Fitting a nanobody to the helical face of SepF

A binder at this site on SepF, a cell division protein from Eubacteriales, must cover a hydrophobic helix while accommodating the charged residues around it. Tiny glycine and alanine sit among bulky phenylalanines and leucine, so shape is as much a problem as polarity.

The target sequence is: MEDNLDWEEPLTLEDVADLPRYQAESFSDAPELIQWVRKEEPFVLSVEDMPSEISRRIVDFLCGAVFLAGGRIRRLTMDHFLITPPED

The starting nanobody is: ELQLVESGGGLVQAGGSLTVSCAASGRPISSYSVGWSRQAPGKERELVAGIFRDDLLLYADTVKGRFTISRDNAKNTLYLQMNSLKPEDTAMYYCAANRLDPNGGESGYWGQGTQVTVSG

Co-folded model of the target and the binder:
Amino acid sequence: MEDNLDWEEPLTLEDVADLPRYQAESFSDAPELIQWVRKEEPFVLSVEDMPSEISRRIVDFLCGAVFLAGGRIRRLTMDHFLITPPED
Amino acid sequence: ELQLVESGGGLVQAGGSLTVSCAASGRPISSYSVGWSRQAPGKERELVAGIFRDDLLLYADTVKGRFTISRDNAKNTLYLQMNSLKPEDTAMYYCAANRLDPNGGESGYWGQGTQVTVSG
Repeated sequence: MEDNLDWEEPLTLEDVADLPRYQAESFSDAPELIQWVRKEEPFVLSVEDMPSEISRRIVDFLCGAVFLAGGRIRRLTMDHFLITPPED
Repeated sequence: ELQLVESGGGLVQAGGSLTVSCAASGRPISSYSVGWSRQAPGKERELVAGIFRDDLLLYADTVKGRFTISRDNAKNTLYLQMNSLKPEDTAMYYCAANRLDPNGGESGYWGQGTQVTVSG
């Protein structure tokens, strides 16, 4: 009876290839990432070149900031995240 | 389950001050990134101020120097002190708390908002 037929189709990195990508290098990227969030345009964050402990910190920070801005963040791969603005 | 309730909004004259509060229940806010957003009629919701991991603070450029976010973990309450208020600060102010799931999904909560109206 609890059949969930309305699951969202998984997005892949190729599905969003046309979106801007931000390649983070260190936590010092946080101020610029906030500028990208404030543009309210969708983008992909890549953390693939970062040590996992540092990438976790910037992803945690961005997740909170995106949420406060009314947007959404979802994981695409181990190291890639899709950030979307509030739906309109 | 985390519940957030804002209070303290009201009508204030330009140049005045006001503090809004967000009482949390169900879970400690100390384990979340927390903050305030606002939405004016006909405009998009915007981030106002946040307290993030390691007490990192963020303020919107439009409120820097005038607004102060703070948190009292013992009272499970978030505050926004607003000084030098301007008519353009008129908005519904929402409290929010968010924590990242290990799978990268959103796991967050919003309050229902408290109205701040700045006249003059």

Numbering is sequential along each chain and follows no antibody scheme. Every structure here is modelled, and every effect on binding comes from a computed interface score rather than an experiment.

Initially, binder Leu47, Phe52, Ala96, Asn98, Leu100 and Trp110 cover the target helix from Phe61 to Leu68. Binder Arg53 and Asp54 form salt bridges with target Asp60 and Arg57, respectively. Each step mutates the binder that is the running best, and its mutations carry forward only if the prediction improves.

The p.Ala97Leu, p.Glu106Phe and p.Gly108Ala form of the binder is predicted to grip the target about as tightly as the start. Phe106 and Ala108 settle against target Phe67, while Leu97 stays peripheral. Binder Leu100 gains contacts with target Arg56 and Asp60 but leaves Cys63, so gains and losses may cancel.

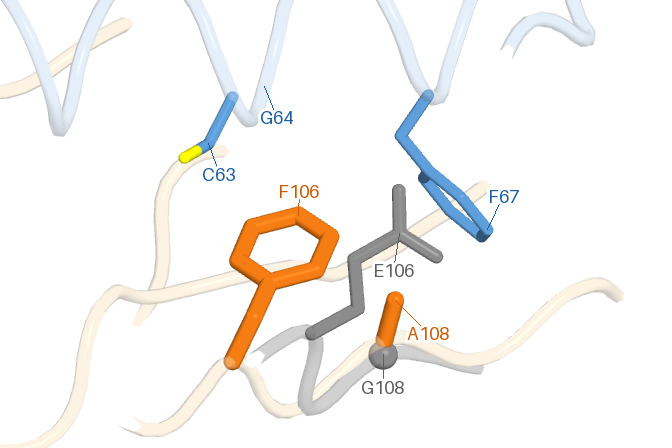
Mutations p.Glu106Phe and p.Gly108Ala near target Cys63 and Phe67, with the old binder laid onto the new pose, old side chains gray, new ones orange and target residues blue. In every panel, a dashed line is a polar contact in that particular model; the text goes by what most predictions agree on, which may be fewer bonds.

With p.Asn98Phe and p.Gly108Trp, the computed interface score is far worse than that of the running best. Both positions previously bordered target Phe67, and no reliable complex now emerges. Two added aromatic side chains may overcrowd that spot.

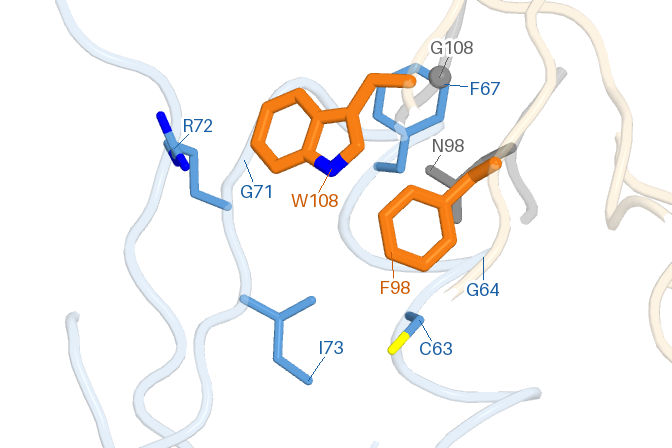
Mutations p.Asn98Phe and p.Gly108Trp with target Cys63, Phe67 and Ile73.

As for p.Asn98Val and p.Leu100Met, predicted binding improves greatly. Val98 keeps the contact with target Phe67 and adds Cys63 and Gly64, while Met100 extends beyond target Cys63 to Ile73 and Phe81. Valine plausibly suits this nonpolar surface better than an amide, and unbranched methionine can reach farther than leucine. Both enter the running best and share the credit.

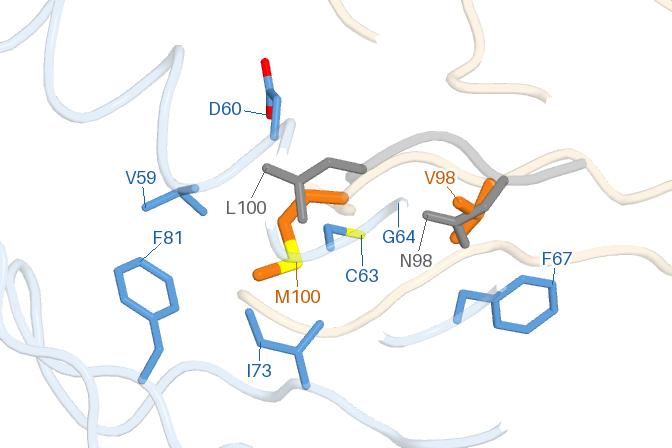
Mutations p.Asn98Val and p.Leu100Met with target Cys63, Gly64, Phe67, Ile73 and Phe81.

The p.Leu58Trp and p.Met100Trp form is expected to grip less tightly. Trp58 trades target Phe61 for Arg38, and Trp100 adds target Val59, but binder Leu47 loses target Ala65. The larger rings may gain their contacts at the expense of the fit nearby.

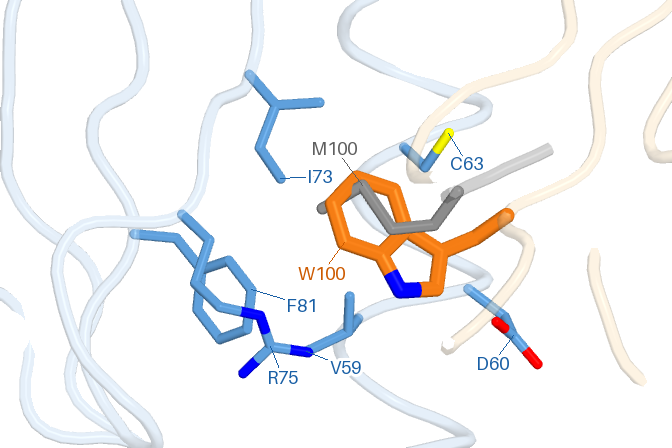
Mutation p.Met100Trp with target Val59, Cys63, Ile73 and Phe81.

The computed score for p.Phe52Tyr with p.Glu106Gln is worse than that of the running best. Tyr52 keeps the same neighbours, though burying its hydroxyl may be costly. Gln106 hydrogen-bonds to the backbone of target Ile73, while binder Met100 loses its hold on that residue.

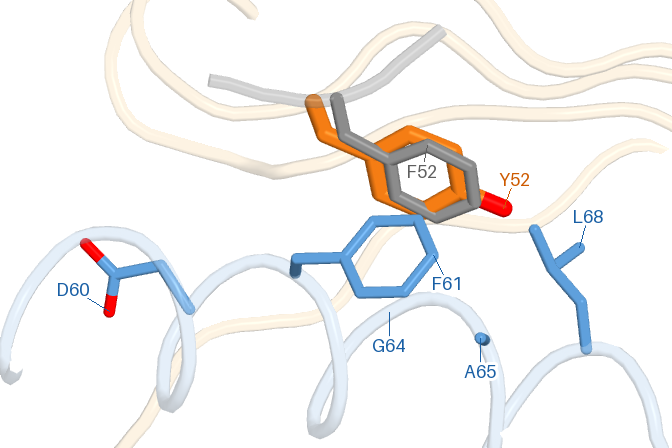
Mutation p.Phe52Tyr with target Phe61, Gly64, Ala65 and Leu68.

With p.Ser31Asp and p.Leu56Ser, modelled binding improves. Binder position 31 makes no lasting contact in either form, and Ser56 largely gives up target Phe27 and Phe61. Binder Asp54 now rests against target Arg57, but the contacts do not clearly explain the gain. Both mutations are kept.

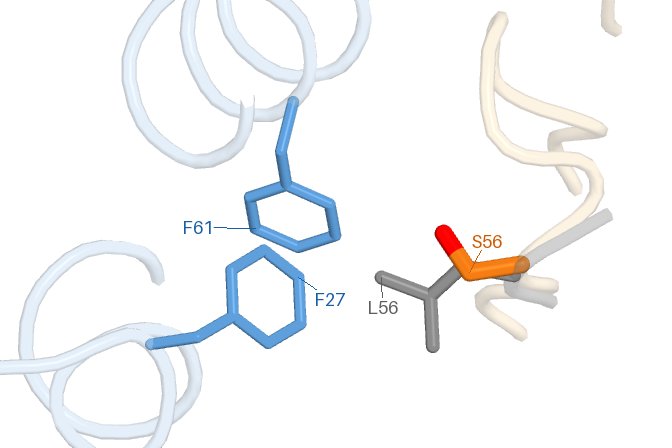
Mutation p.Leu56Ser with target Phe27 and Phe61.

The p.Ala96Tyr and p.Tyr109Met form is predicted to grip far less tightly, and it cannot be placed with confidence. Ala96 lay directly against target Phe67, which Tyr109 only grazed. There may be no room for a ring at position 96.

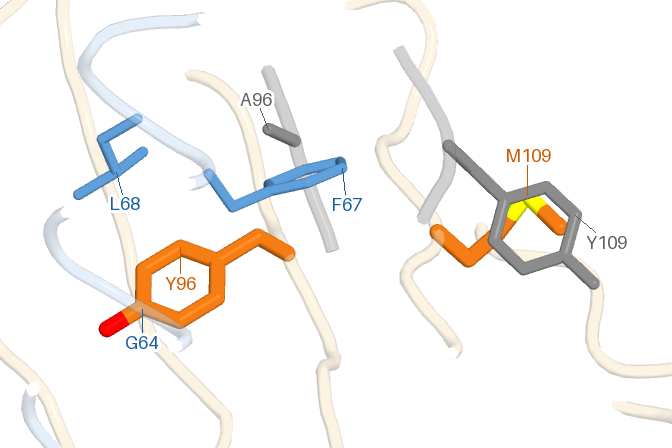
Mutations p.Ala96Tyr and p.Tyr109Met with target Gly64, Phe67 and Leu68.

For p.Leu58Lys with p.Arg99Phe, the computed score is far worse than that of the running best. Leu58 lay against target Ile34 and Phe61, whereas Arg99 only brushed target Cys63. A charge on the former, hydrophobic patch is a plausible liability, although no dependable structure is available to check.

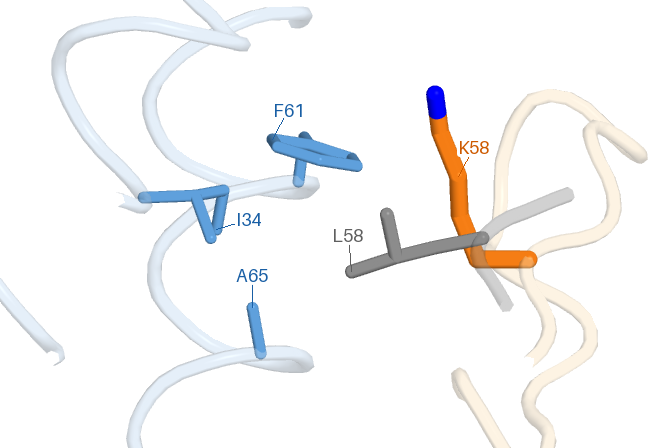
Mutation p.Leu58Lys with target Ile34, Phe61 and Ala65.

In the case of p.Asp54Tyr and p.Gly104Gln, predicted binding suffers. Tyr54 still lies against target Arg57 but cannot form the salt bridge, and Gln104 loses glycine's backbone hydrogen bond with target Arg75. Contacts regained by binder Phe52 and Arg53 apparently do not compensate.

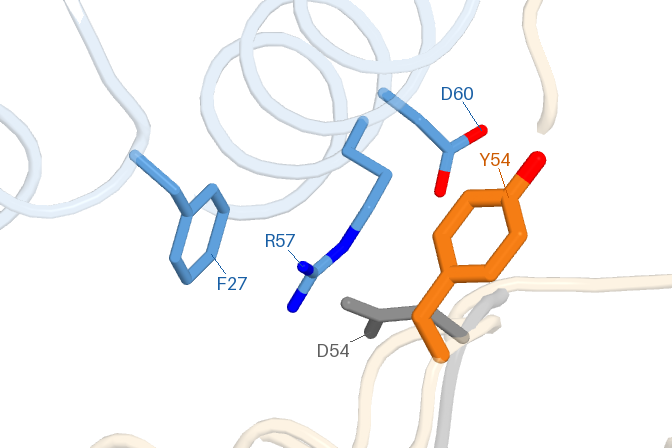
Mutation p.Asp54Tyr with target Phe27, Arg57 and Asp60.

The p.Phe52Val and p.Gly108Tyr form is expected to grip far less tightly, and no convincing pose emerges. Valine removes the ring that covered target Phe61, Gly64 and Ala65, while tyrosine adds bulk near target Phe67. Either could disrupt the fit.

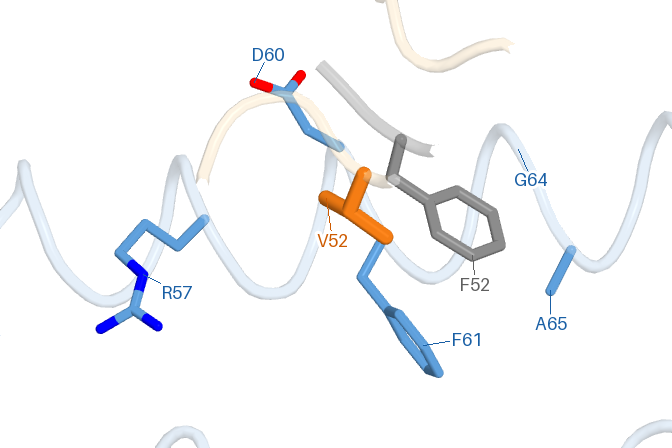
Mutation p.Phe52Val with target Phe61, Gly64 and Ala65.

The step pairing p.Met100Val with p.Glu106Trp scores far worse in the model than the running best. The shorter Val100 no longer reaches target Ile73 or Phe81. Trp106 spreads over target Cys63, Phe67, Arg72 and Ile73 but forfeits a salt bridge to Arg72. Broad coverage there seemingly cannot replace what is lost.

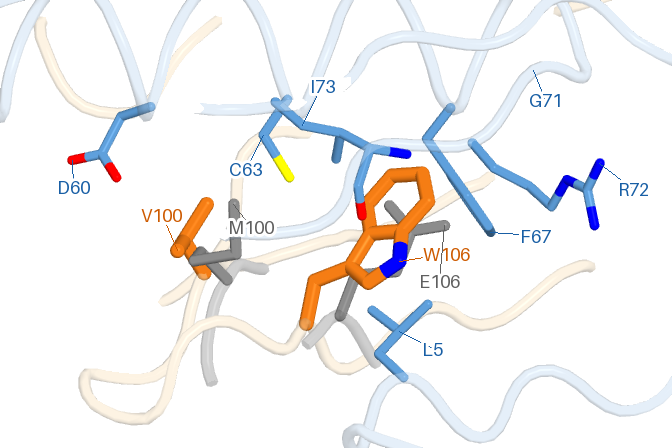
Mutations p.Met100Val and p.Glu106Trp with target Cys63, Phe67, Arg72 and Ile73.

With p.Arg99Tyr and p.Gly104Gln, modelled binding suffers. Tyr99 gains packing and a hydrogen bond with target Arg56, but the backbone bond from position 104 to target Arg75 disappears again. Glycine may permit a loop shape that other residues resist.

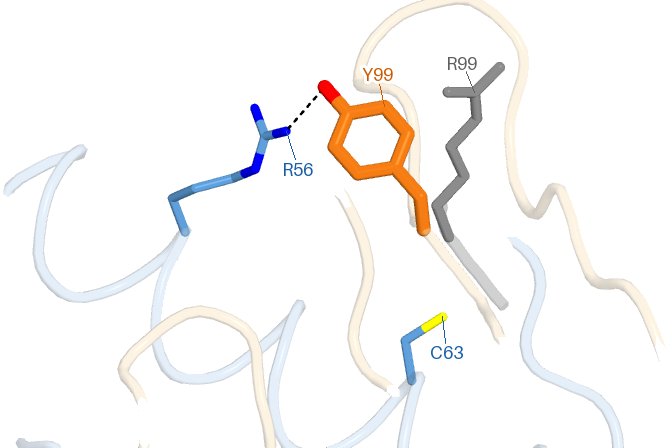
Mutation p.Arg99Tyr with target Arg56 and Cys63.

The p.Asp31Ser, p.Asp54Gly and p.Glu106Met form is predicted to grip about as tightly as the running best, which stays in place. Salt bridges to target Arg57 and Arg72 vanish, while Met106 lies across target Cys63, Phe67, Arg72 and Ile73, and binder Ser56 hydrogen-bonds to target Arg57. Those bridges therefore appear replaceable.

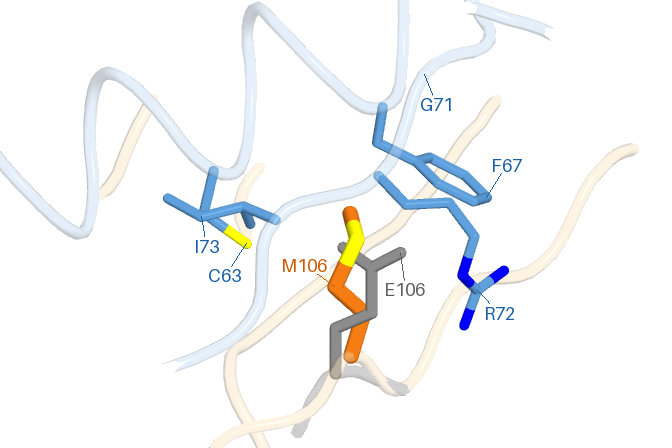
Mutation p.Glu106Met with target Cys63, Phe67, Arg72 and Ile73.

The computed score for p.Phe52Tyr with p.Gly104Asn is far worse than that of the running best. Tyr52 loses target Ala65, and Asn104 loses the backbone bond to target Arg75. A polar ring and a less flexible loop may both contribute.

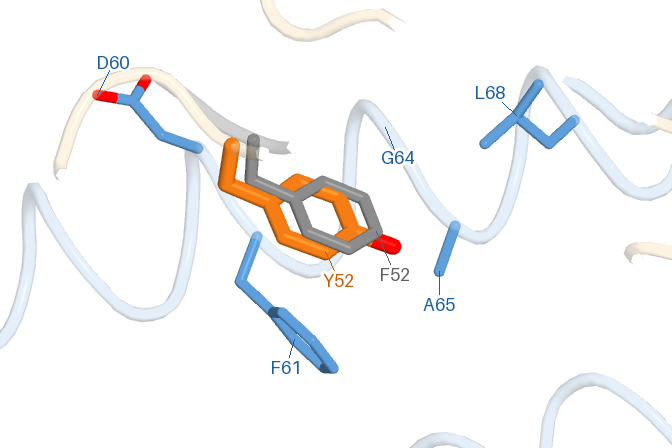
Mutation p.Phe52Tyr with target Phe61, Gly64, Ala65 and Leu68.

As for p.Gly35Arg, p.Ser56Thr and p.Arg99Asp, predicted binding suffers greatly, leaving no trustworthy complex. All three original residues only skimmed the target. A long, charged arginine near target Leu68 is one suspect, but its effect is not isolated.

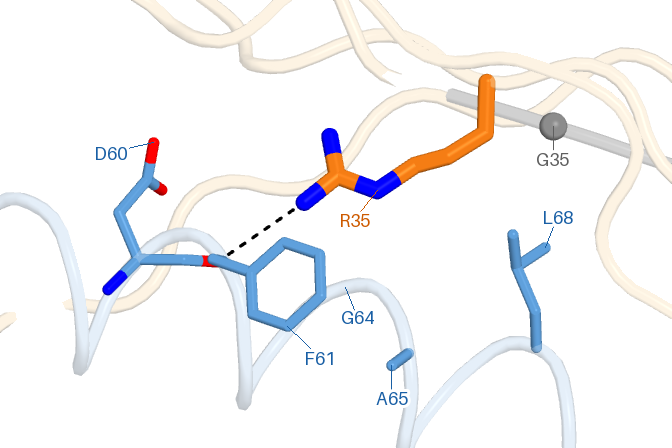
Mutation p.Gly35Arg with target Gly64, Ala65 and Leu68.

The p.Arg53Leu, p.Asp55Gly and p.Pro102Asp form is expected to grip more tightly. Arg53 had come to make only glancing contact with target Asp60, whereas Leu53 rests against it. Binder positions 55 and 102 have no lasting target contact before or after, so any contribution is probably indirect, perhaps through loop shape. All three carry forward.

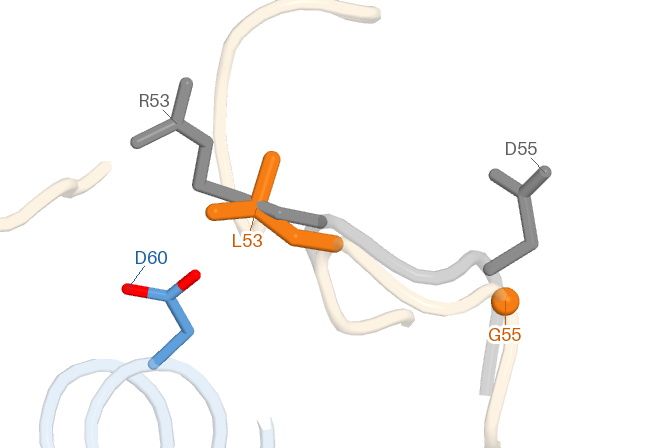
Mutations p.Arg53Leu and p.Asp55Gly with target Asp60.

For p.Arg99Trp, p.Met100Leu and p.Glu106Gln, the computed score is worse than that of the running best. Leu100 loses target Val59 and Ile73, Gln106 loses the hydrogen bond to that isoleucine's backbone, and Trp99 remains marginal. This again suggests that methionine's reach matters.

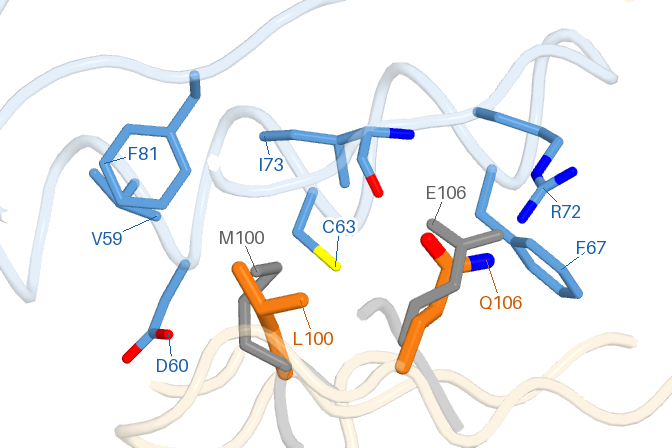
Mutations p.Met100Leu and p.Glu106Gln with target Val59, Cys63, Ile73 and Phe81.

With p.Phe52Val and p.Tyr109Trp, modelled binding suffers greatly. Val52 retains target Phe61 but loses Gly64, Ala65 and Leu68, while Trp109, like tyrosine, only grazes target Phe67. Valine appears too small to span this stretch of helix.

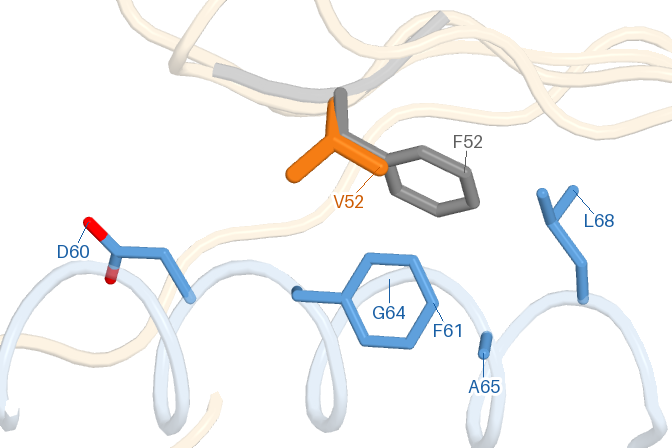
Mutation p.Phe52Val with target Phe61, Gly64, Ala65 and Leu68.

The p.Tyr59Val and p.Gly108Ser form is predicted to grip far less tightly. Position 59 loses a faint contact with target Arg38, and Ser108 now sits against target Phe67. These modest changes do not explain so large a loss.

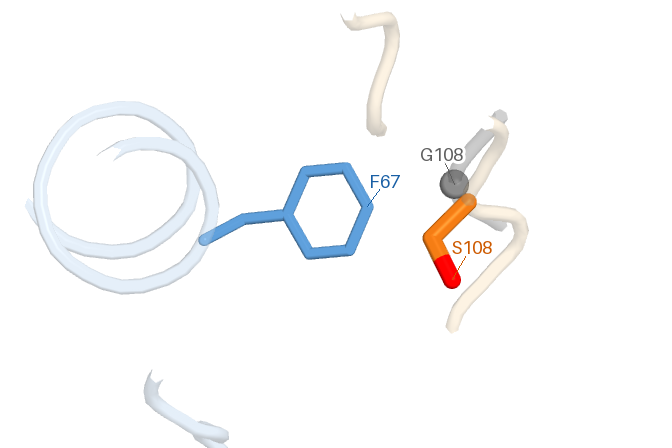
Mutation p.Gly108Ser with target Phe67.

The best design overall carries p.Ser31Asp, p.Arg53Leu, p.Asp55Gly, p.Leu56Ser, p.Asn98Val, p.Leu100Met and p.Pro102Asp. Its interface is confidently modelled, and its predicted binding is far better than that of the start.

Its sequence is: ELQLVESGGGLVQAGGSLTVSCAASGRPISDYSVGWSRQAPGKERELVAGIFLDGSLLYADTVKGRFTISRDNAKNTLYLQMNSLKPEDTAMYYCAAVRMDDNGGESGYWGQGTQVTVSG

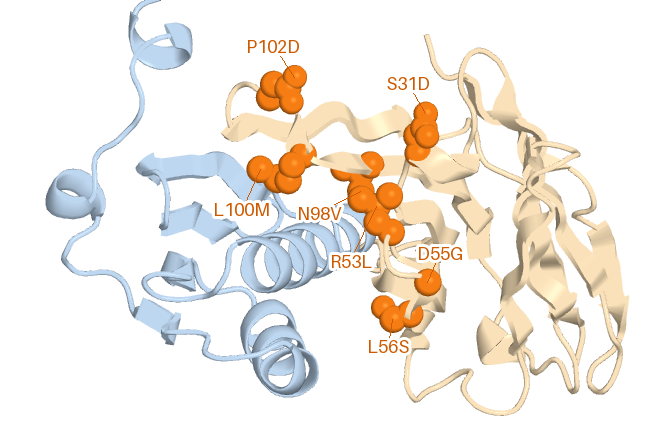
The final complex, with the target pale blue, the binder pale orange and side chains that differ from the start as orange spheres.

Because every step combines mutations, preferences at single positions remain inferences. The predictions favor a hydrophobic centre of carefully sized side chains. Binder Phe52 lays a nonpolar ring over target Gly64 and Ala65, compact Ala96 and Val98 sit against target Phe67, and long, flexible Met100 reaches target Val59, Cys63, Ile73 and Phe81. Binder Leu47, Leu58 and Trp110 extend this nonpolar cover.

Around that centre, the favored design hydrogen-bonds to the target backbone through binder Ser37, Gly104 and Glu106, and pairs binder Asp54 with target Arg57, although positions 54 and 106 show some latitude. The predictions argue against shrinking Phe52 or giving it a hydroxyl, shortening or enlarging Met100, and replacing Gly104. They also disfavor large rings at binder positions 96, 98 and 108, and positive charges at 35 and 58.